The binder covers a patch of β-strands and an adjoining loop on a DUF1653 domain-containing protein from Bacillales. This surface offers hydrophobic and aromatic side chains, with charged and polar groups alongside. All structures and binding effects described here are computed, and none has been measured.

Target sequence: MRDLQFQIQQHSLYRHYKGKLYYVMGLAEHSETNELMVVYHALYGDNEMWVRPLEMFLSEVEESKENPTGQKYRFELVQ

Starting binder, a helical minibinder of 71 residues: MTKKEVIKKSQDKLSYLSEKSEEEEAKGNKKASKILERKILSIFPLLLDLKNNKLPSSEFAFKELVKILSQ

Folding the sequences together gives this model.
Amino acid sequence: MRDLQFQIQQHSLYRHYKGKLYYVMGLAEHSETNELMVVYHALYGDNEMWVRPLEMFLSEVEESKENPTGQKYRFELVQ
Amino acid sequence: MTKKEVIKKSQDKLSYLSEKSEEEEAKGNKKASKILERKILSIFPLLLDLKNNKLPSSEFAFKELVKILSQ
Repeated sequence: MRDLQFQIQQHSLYRHYKGKLYYVMGLAEHSETNELMVVYHALYGDNEMWVRPLEMFLSEVEESKENPTGQKYRFELVQ
Repeated sequence: MTKKEVIKKSQDKLSYLSEKSEEEEAKGNKKASKILERKILSIFPLLLDLKNNKLPSSEFAFKELVKILSQ
């Protein structure tokens, strides 16, 4: 847990590789599985709150995917 | 303004700022995108406080959002 938490900045903006911005609240631990989840909001629509496994959130963009931003990672900190 | 109106206008402004930031980033205009992102960060936490409806933070958030939306 301690090492992985340094990979996510709380209360910050991240850009998805397709260009959309998201507001990251921080990390939560799934109480049954102990999996770390990134908790974040869309900055469009009704600003819904979502979760995604930390490993998925920090994963690299697959080479086969259209990558308009050119980001190495699926989500990258912007502020 | 009513609370419901402030929420809707704030959401609309955030959608605009997010889209504009995406456009400026795609053009390579890093300075412009950063200014837009700072504006987003000045608005979104207040919107969350307002939607959570807990005093006193939601009252403060309402007043601040009204000021921002009037600019």

In the starting model, binder helix 2 lays Ile40, Leu41, Phe44, Pro45 and Leu48 across a patch that includes target Leu13, Tyr23, Met25, His41 and Leu43. Binder Glu22 and Glu37 form salt bridges with target Lys20 and Arg15, respectively. Each variant is made from the best design so far, called the template, and compared with it.

What does F44Y, in helix 2, do to the starting design?

Predicted affinity is about the same, so the template stays. Like phenylalanine, binder Tyr44 rests against target Tyr23, His41, Leu43 and Asn47, and it adds a hydrogen bond to His41. The cost of taking a hydroxyl out of water, or contacts lost elsewhere, may offset that bond.

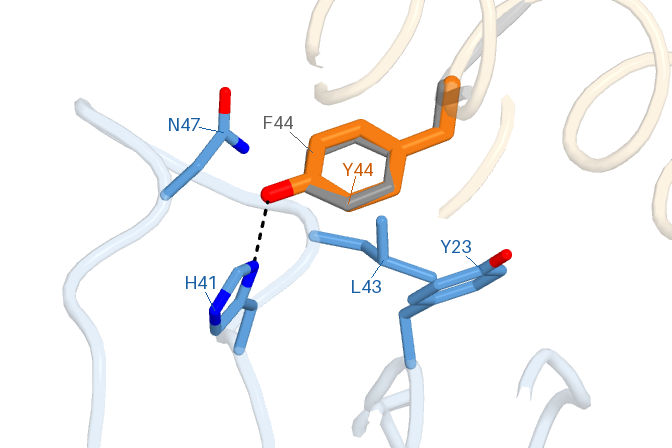
F44Y is shown with the old side chain in gray, the new one in orange, and target Tyr23, His41, Leu43 and Asn47 in blue. Each close-up shows one of several predicted models, with close polar atoms joined by dashes; only those that persist from model to model count as bonds in the text.

How does the binder fare with L14Y in helix 1 and L47Q in helix 2?

Predicted affinity decreases, and the pair is dropped. Binder Tyr14 settles against target Leu43 and Asn47, which leucine only grazes, while binder Gln47 gives up a faint contact with Asn47. Binder Ser18 and Ile40 both lose interactions with target Leu43, so the ring may disturb its neighbors, but neither substitution is isolated.

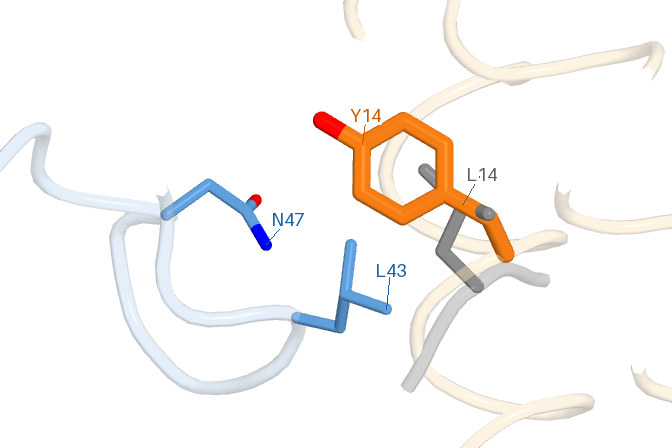
L14Y is shown beside target Leu43 and Asn47.

What about L14I alone?

Expected affinity hardly moves, and leucine stays. Binder Ile14 makes fuller contact with target Leu43, but binder Ile40 loses touch with that same residue. The rebranched side chain may simply trade one hydrophobic contact for another.

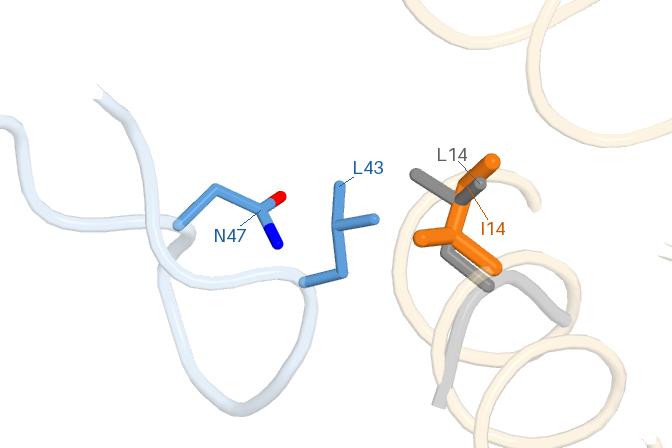
L14I appears with target Leu43 and Asn47.

What happens when helix 1 takes both L14W and S18I?

The pair is expected to reduce affinity sharply and is discarded. In the template, binder Leu14 brushes target Leu43 and Asn47, and binder Ser18 hydrogen-bonds to the Leu43 backbone. The variant cannot be placed reliably on the target, so its contacts are unknown. Added bulk and the missing hydroxyl are both plausible causes.

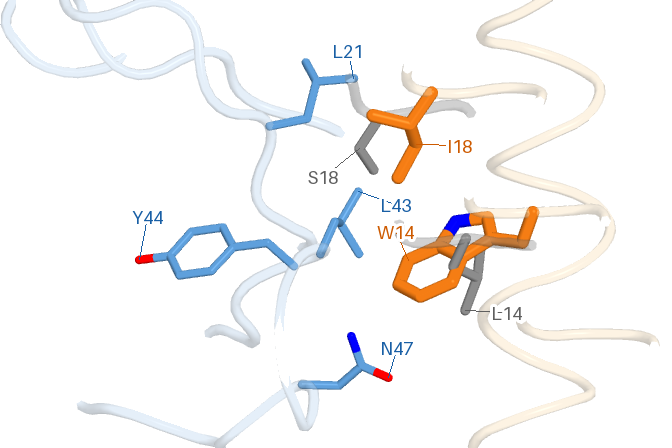
L14W and S18I are drawn with target Leu21, Leu43, Tyr44 and Asn47.

Do E22D and R38K, which both preserve charge, make a difference?

Together they lower predicted affinity, so neither is kept. Binder Glu22, in helix 1, lies against target Gly19 and pairs with Lys20, whereas the shorter aspartate pairs with target Arg15. In helix 2, binder Lys38 loses arginine's slight contact with target Gln79. Reach may matter as well as charge, though the two effects cannot be separated.

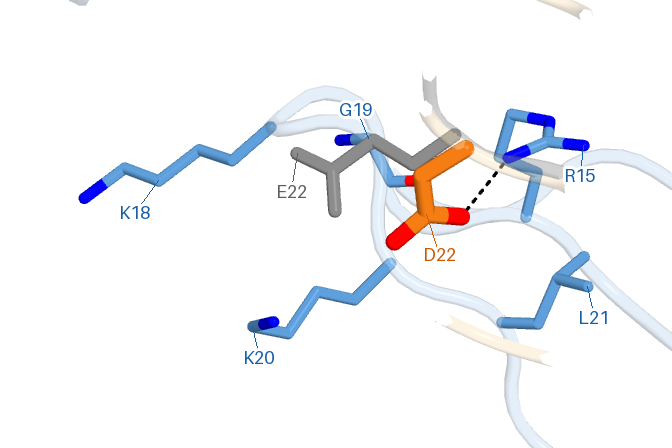
E22D is shown among target Arg15, Gly19, Lys20 and their neighbors.

What is the effect of L41F in helix 2?

Predicted affinity decreases, and leucine is retained. Binder Leu41 fits against target Leu13, Tyr23 and Gln79. Phenylalanine keeps Leu13 and Tyr23 but loses Gln79, and nearby binder Glu37 loses its packing with target Leu13 and Gln79. The broad, rigid ring probably suits this spot less well than a branched aliphatic chain.

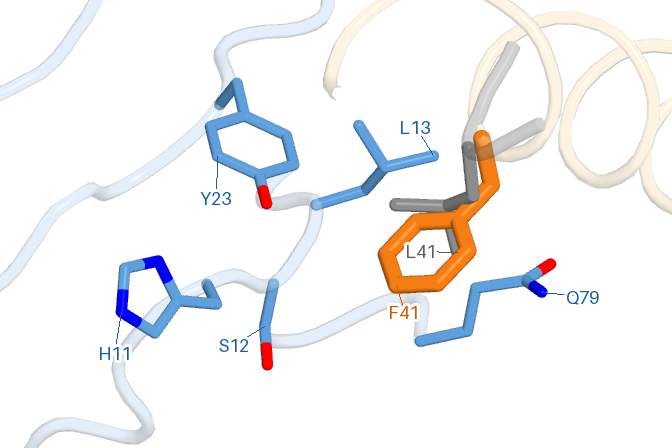
L41F is drawn with target His11, Ser12, Leu13, Tyr23 and Gln79.

How does K51R, late in helix 2, compare with the template?

Predicted affinity increases, and this variant becomes the template. Binder Arg51 hydrogen-bonds to the backbone of target Asp46, just as lysine does, so the contacts do not readily explain the gain. Arginine's flat guanidinium group may offer better reach or hydrogen-bond geometry toward this loop.

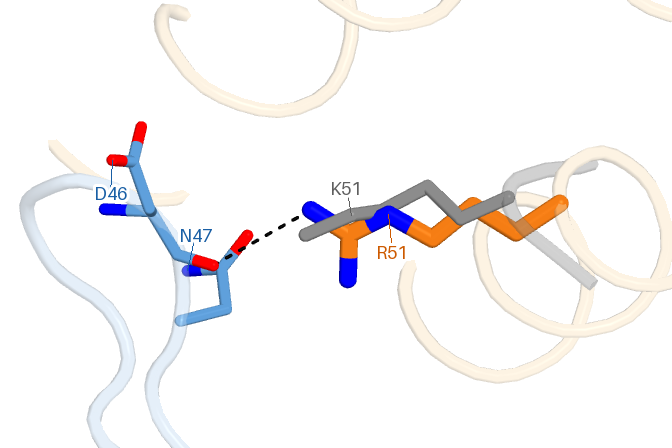
K51R is shown beside target Asp46 and Asn47.

What follows from R51L at the same position?

This substitution is expected to reduce affinity, so arginine stays. Binder Leu51 makes no lasting contact with the target, and the bond to the backbone of target Asp46 disappears. A shorter, nonpolar side chain cannot donate that bond, which likely contributes to the loss.

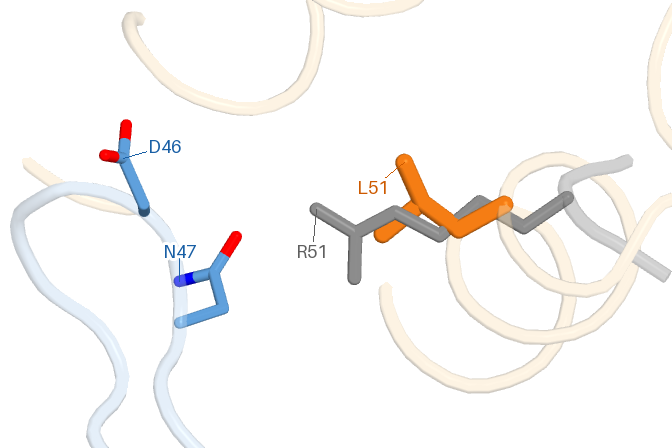
R51L appears with target Asp46 and Asn47.

What does L48F do, one helical turn away?

Predicted affinity decreases, leaving the template as it is. Binder Leu48 touches target Met25, and phenylalanine extends the contact to target His41 and Met49, while binder Phe44 loses target Asn47. The ring touches more of the target, but accommodating it may strain the surrounding fit.

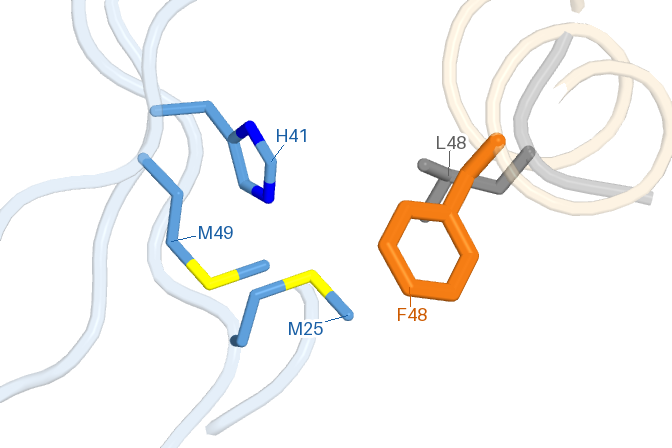
L48F is shown with target Met25, His41 and Met49.

And if L48F is combined with L50F?

Predicted affinity again falls below the template's, and the pair is set aside. Binder Phe48 adds target His41 to the existing Met25 contact, while binder position 50 has no stable target contact as either residue. Binder Leu41 also loses target Ser12. The second ring brings no visible benefit to the interface.

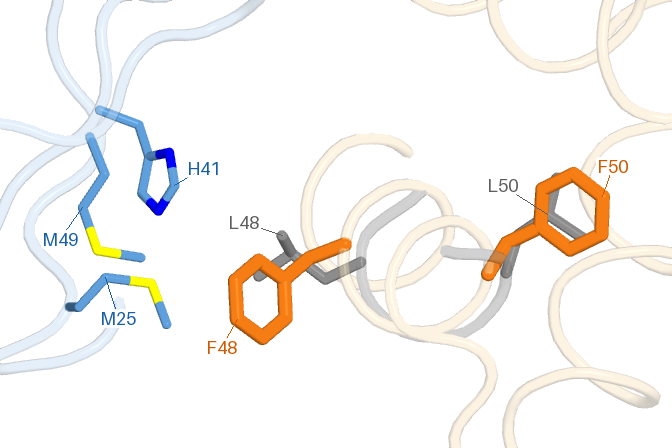
L48F and L50F are drawn with target Met25, His41 and Met49.

How do Q11V and L14G, both in helix 1, affect the design?

A large decrease in affinity is predicted, and both are rejected. Binder Gln11 skims target Gly45, Asp46 and Asn47, whereas valine sits against Asn47. Binder Gly14 keeps only a marginal contact with target Leu43. Glycine and valine both favor helices less than the residues they replace, so a less stable helix is one possible cause.

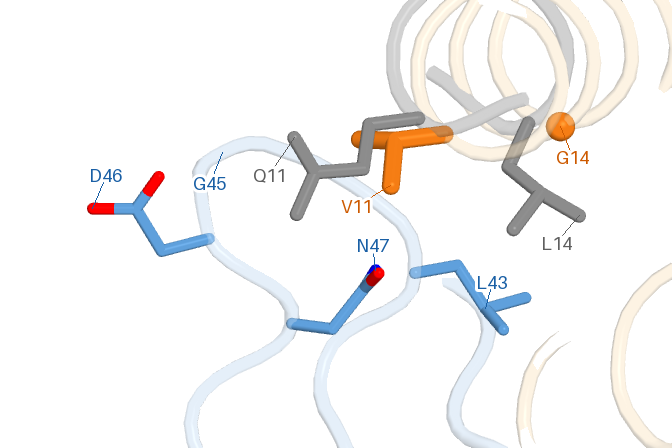
Q11V and L14G appear with target Leu43, Gly45, Asp46 and Asn47.

What results from I43V together with L48F in helix 2?

The combination is expected to enhance affinity, and it joins K51R in the template. Binder Phe48 lies against target Met25 and His41, where leucine meets only Met25. New hydrogen bonds link binder Gln11 to the target Gly45 backbone, binder Glu22 to the target Leu21 backbone, and binder Arg51 to target Asn47. Binder Phe44, however, loses target Leu43 and Asn47.

Binder position 43 has no persistent target contact before or after. Yet L48F alone lowers predicted affinity, so I43V makes the difference in this setting, perhaps by letting the binder's helices settle differently. Its effect without Phe48 is untested.

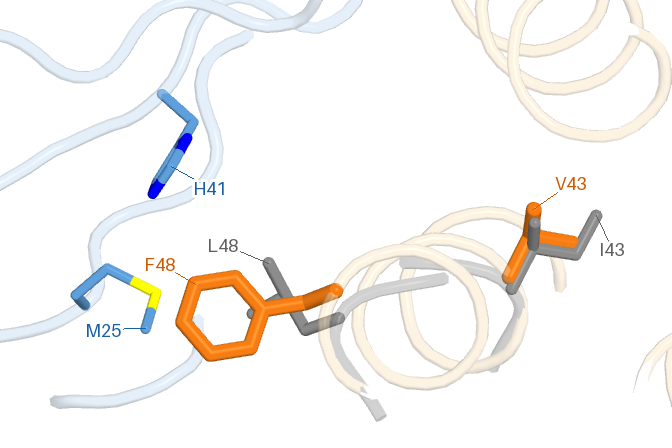
L48F and I43V are shown with target Met25 and His41.

What do S21A in helix 1 and L55I in a binder loop do?

Predicted affinity decreases greatly, and the template stands. Binder position 21 only grazes target Leu21 as either serine or alanine, and position 55 stays off the interface. Binder Gln11 loses its bond to target Gly45, while binder Arg51 gains one to target Asp46. These shifts do not explain so large a loss.

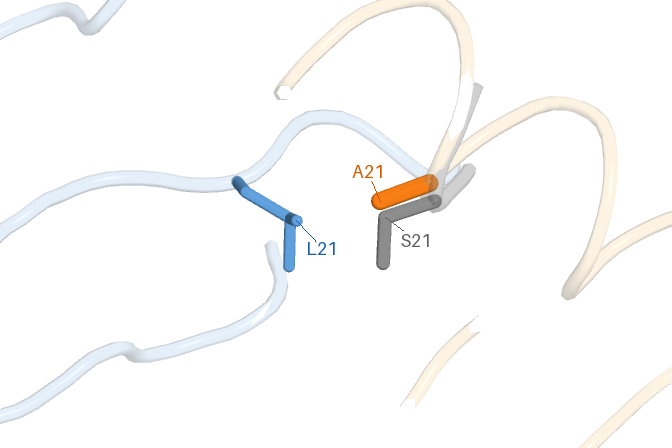
S21A is drawn beside target Leu21.

How does the design respond to L47S in helix 2 with S58P in helix 3?

Expected affinity is essentially unchanged, and neither is carried forward. Binder Ser47, like leucine, only brushes target Asn47, and binder position 58 does not engage the target. Contacts with the target loop rearrange, with gains and losses that may roughly cancel.

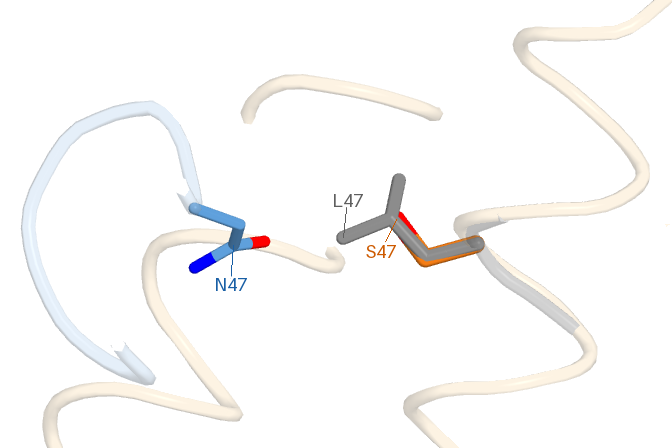
L47S is shown next to target Asn47.

What if R51K restores the original lysine in this template?

A steep drop in affinity is predicted, so arginine remains. Binder Arg51 both rests against target Asn47 and hydrogen-bonds to it, whereas lysine bonds to the target Asp46 backbone. The bonds from binder Gln11 and Glu22 to the target backbone also vanish, suggesting that arginine helps hold the wider interface in position.

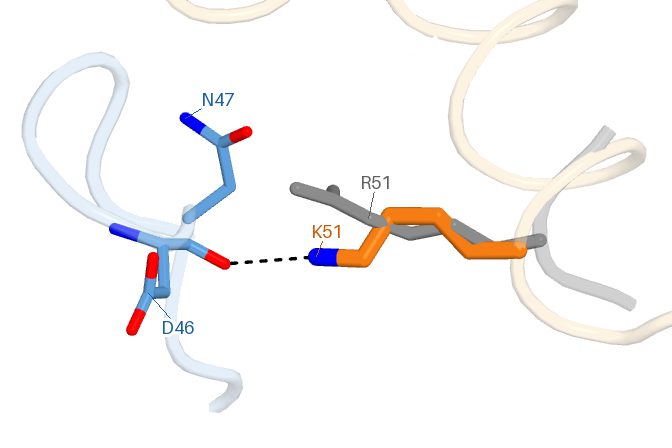
R51K appears beside target Asp46 and Asn47.

Do E19K in helix 1 and F62Y in helix 3 change anything?

Predicted affinity stays about level, and the template is kept. Neither binder position has a sustained target contact before or after, which may be why even a charge reversal is tolerated. Binder Glu22 loses its bond to the target Leu21 backbone at little apparent cost.

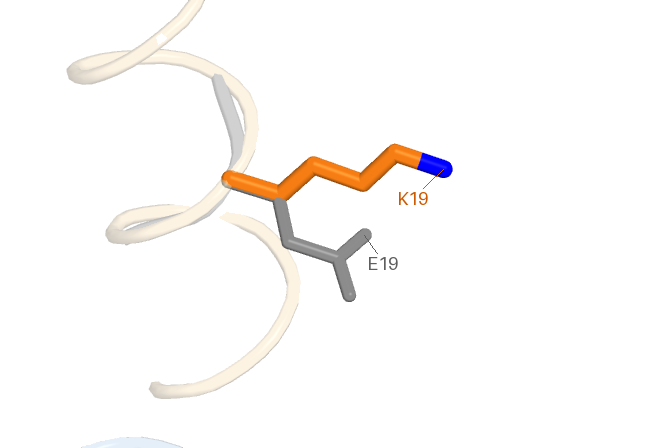
E19K is shown with no target residue near enough to draw.

What comes of pairing S18W in helix 1 with R51Y in helix 2?

They are expected to reduce affinity severely and are not adopted. In the template, binder Ser18 sits against target Leu43, and binder Arg51 bonds to target Asn47. The variant has no dependable modelled placement. Tryptophan may crowd the interface and tyrosine may fail to replace arginine, but the blame cannot be divided.

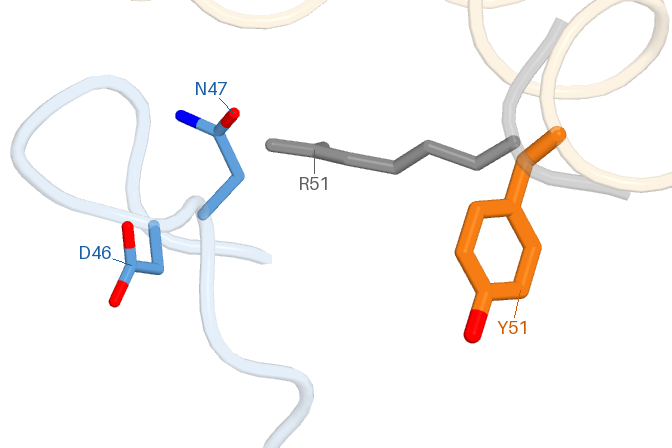
R51Y is laid onto the earlier design's pose, with target Asp46 and Asn47.

What does F62Y do by itself?

It leaves predicted affinity much the same, so phenylalanine stays. Neither ring at binder position 62 makes a lasting target contact, so the added hydroxyl presumably has nothing to offer the interface.

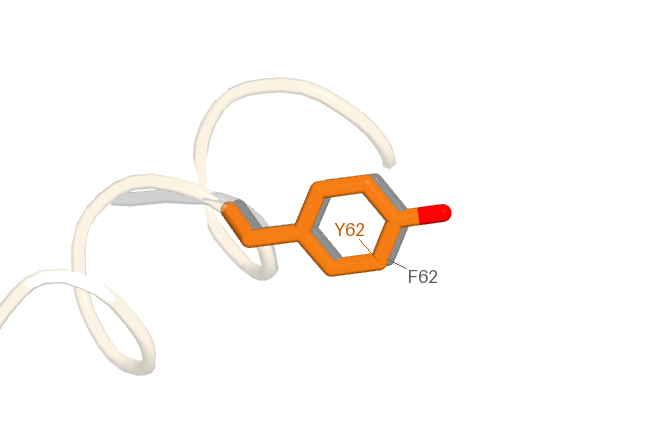
F62Y appears with no target residue close enough to include.

How does R51M fare?

Predicted affinity decreases sharply, and arginine is retained. Binder Met51 only skims target Asp46 and Asn47, losing arginine's hydrogen bond, and binder Gln11 loses its bond to target Gly45. Methionine is long but uncharged and cannot donate a side-chain hydrogen bond, which suggests that length alone is insufficient here.

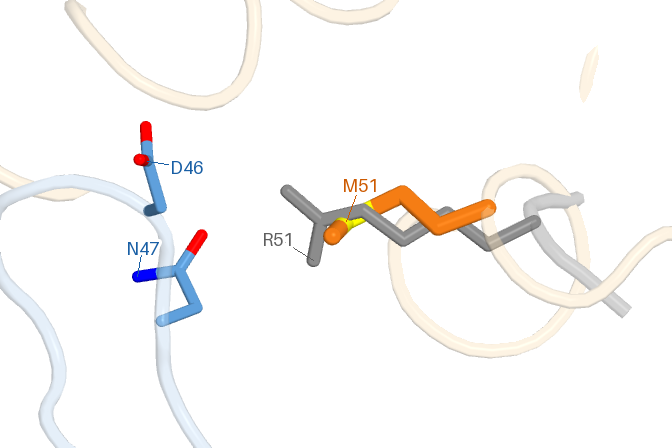
R51M is drawn with target Asp46 and Asn47.

The best design overall carries I43V, L48F and K51R. Its predicted affinity exceeds that of the starting binder, and its interface is modelled with confidence.

Final sequence: MTKKEVIKKSQDKLSYLSEKSEEEEAKGNKKASKILERKILSVFPLLFDLRNNKLPSSEFAFKELVKILSQ

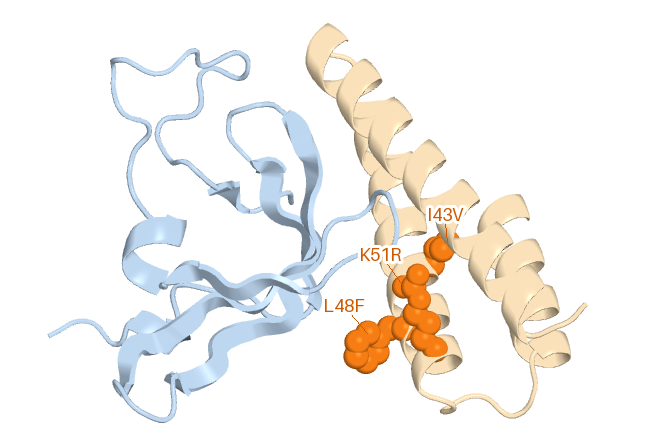
The final complex is shown with the target in pale blue, the binder in pale orange, and side chains that differ from the start as orange spheres.

For this target, the predictions favor a hydrophobic helix face with polar contacts on either side. Binder Ile40 and Leu41 cover target Leu13, binder Phe44 and Pro45 meet target Tyr23, and binder Phe48 covers target Met25 and His41. On the binder, leucine is preferred to phenylalanine at position 41, either phenylalanine or tyrosine serves at 44, and phenylalanine at 48 is favored only in the variant that also brings Val43.

On one side, binder Glu22 pairs with target Lys20, and binder Glu25 and Glu37 pair with target Arg15, although none of these glutamates is tested alone. On the other, binder Gln11 and Arg51 hydrogen-bond to the target loop at Gly45 and Asn47. Arginine at binder position 51 is the clearest preference, outperforming lysine, leucine and methionine in predicted affinity.

Against target Leu43, the predictions favor modest side chains: leucine or isoleucine at binder position 14, with serine retained at 18. Paired substitutions give more tentative warnings against large aromatic rings at those positions, glycine at 14 and a shortened acid at 22. Even mild changes with little target contact, such as S21A with L55I, can carry a large predicted cost.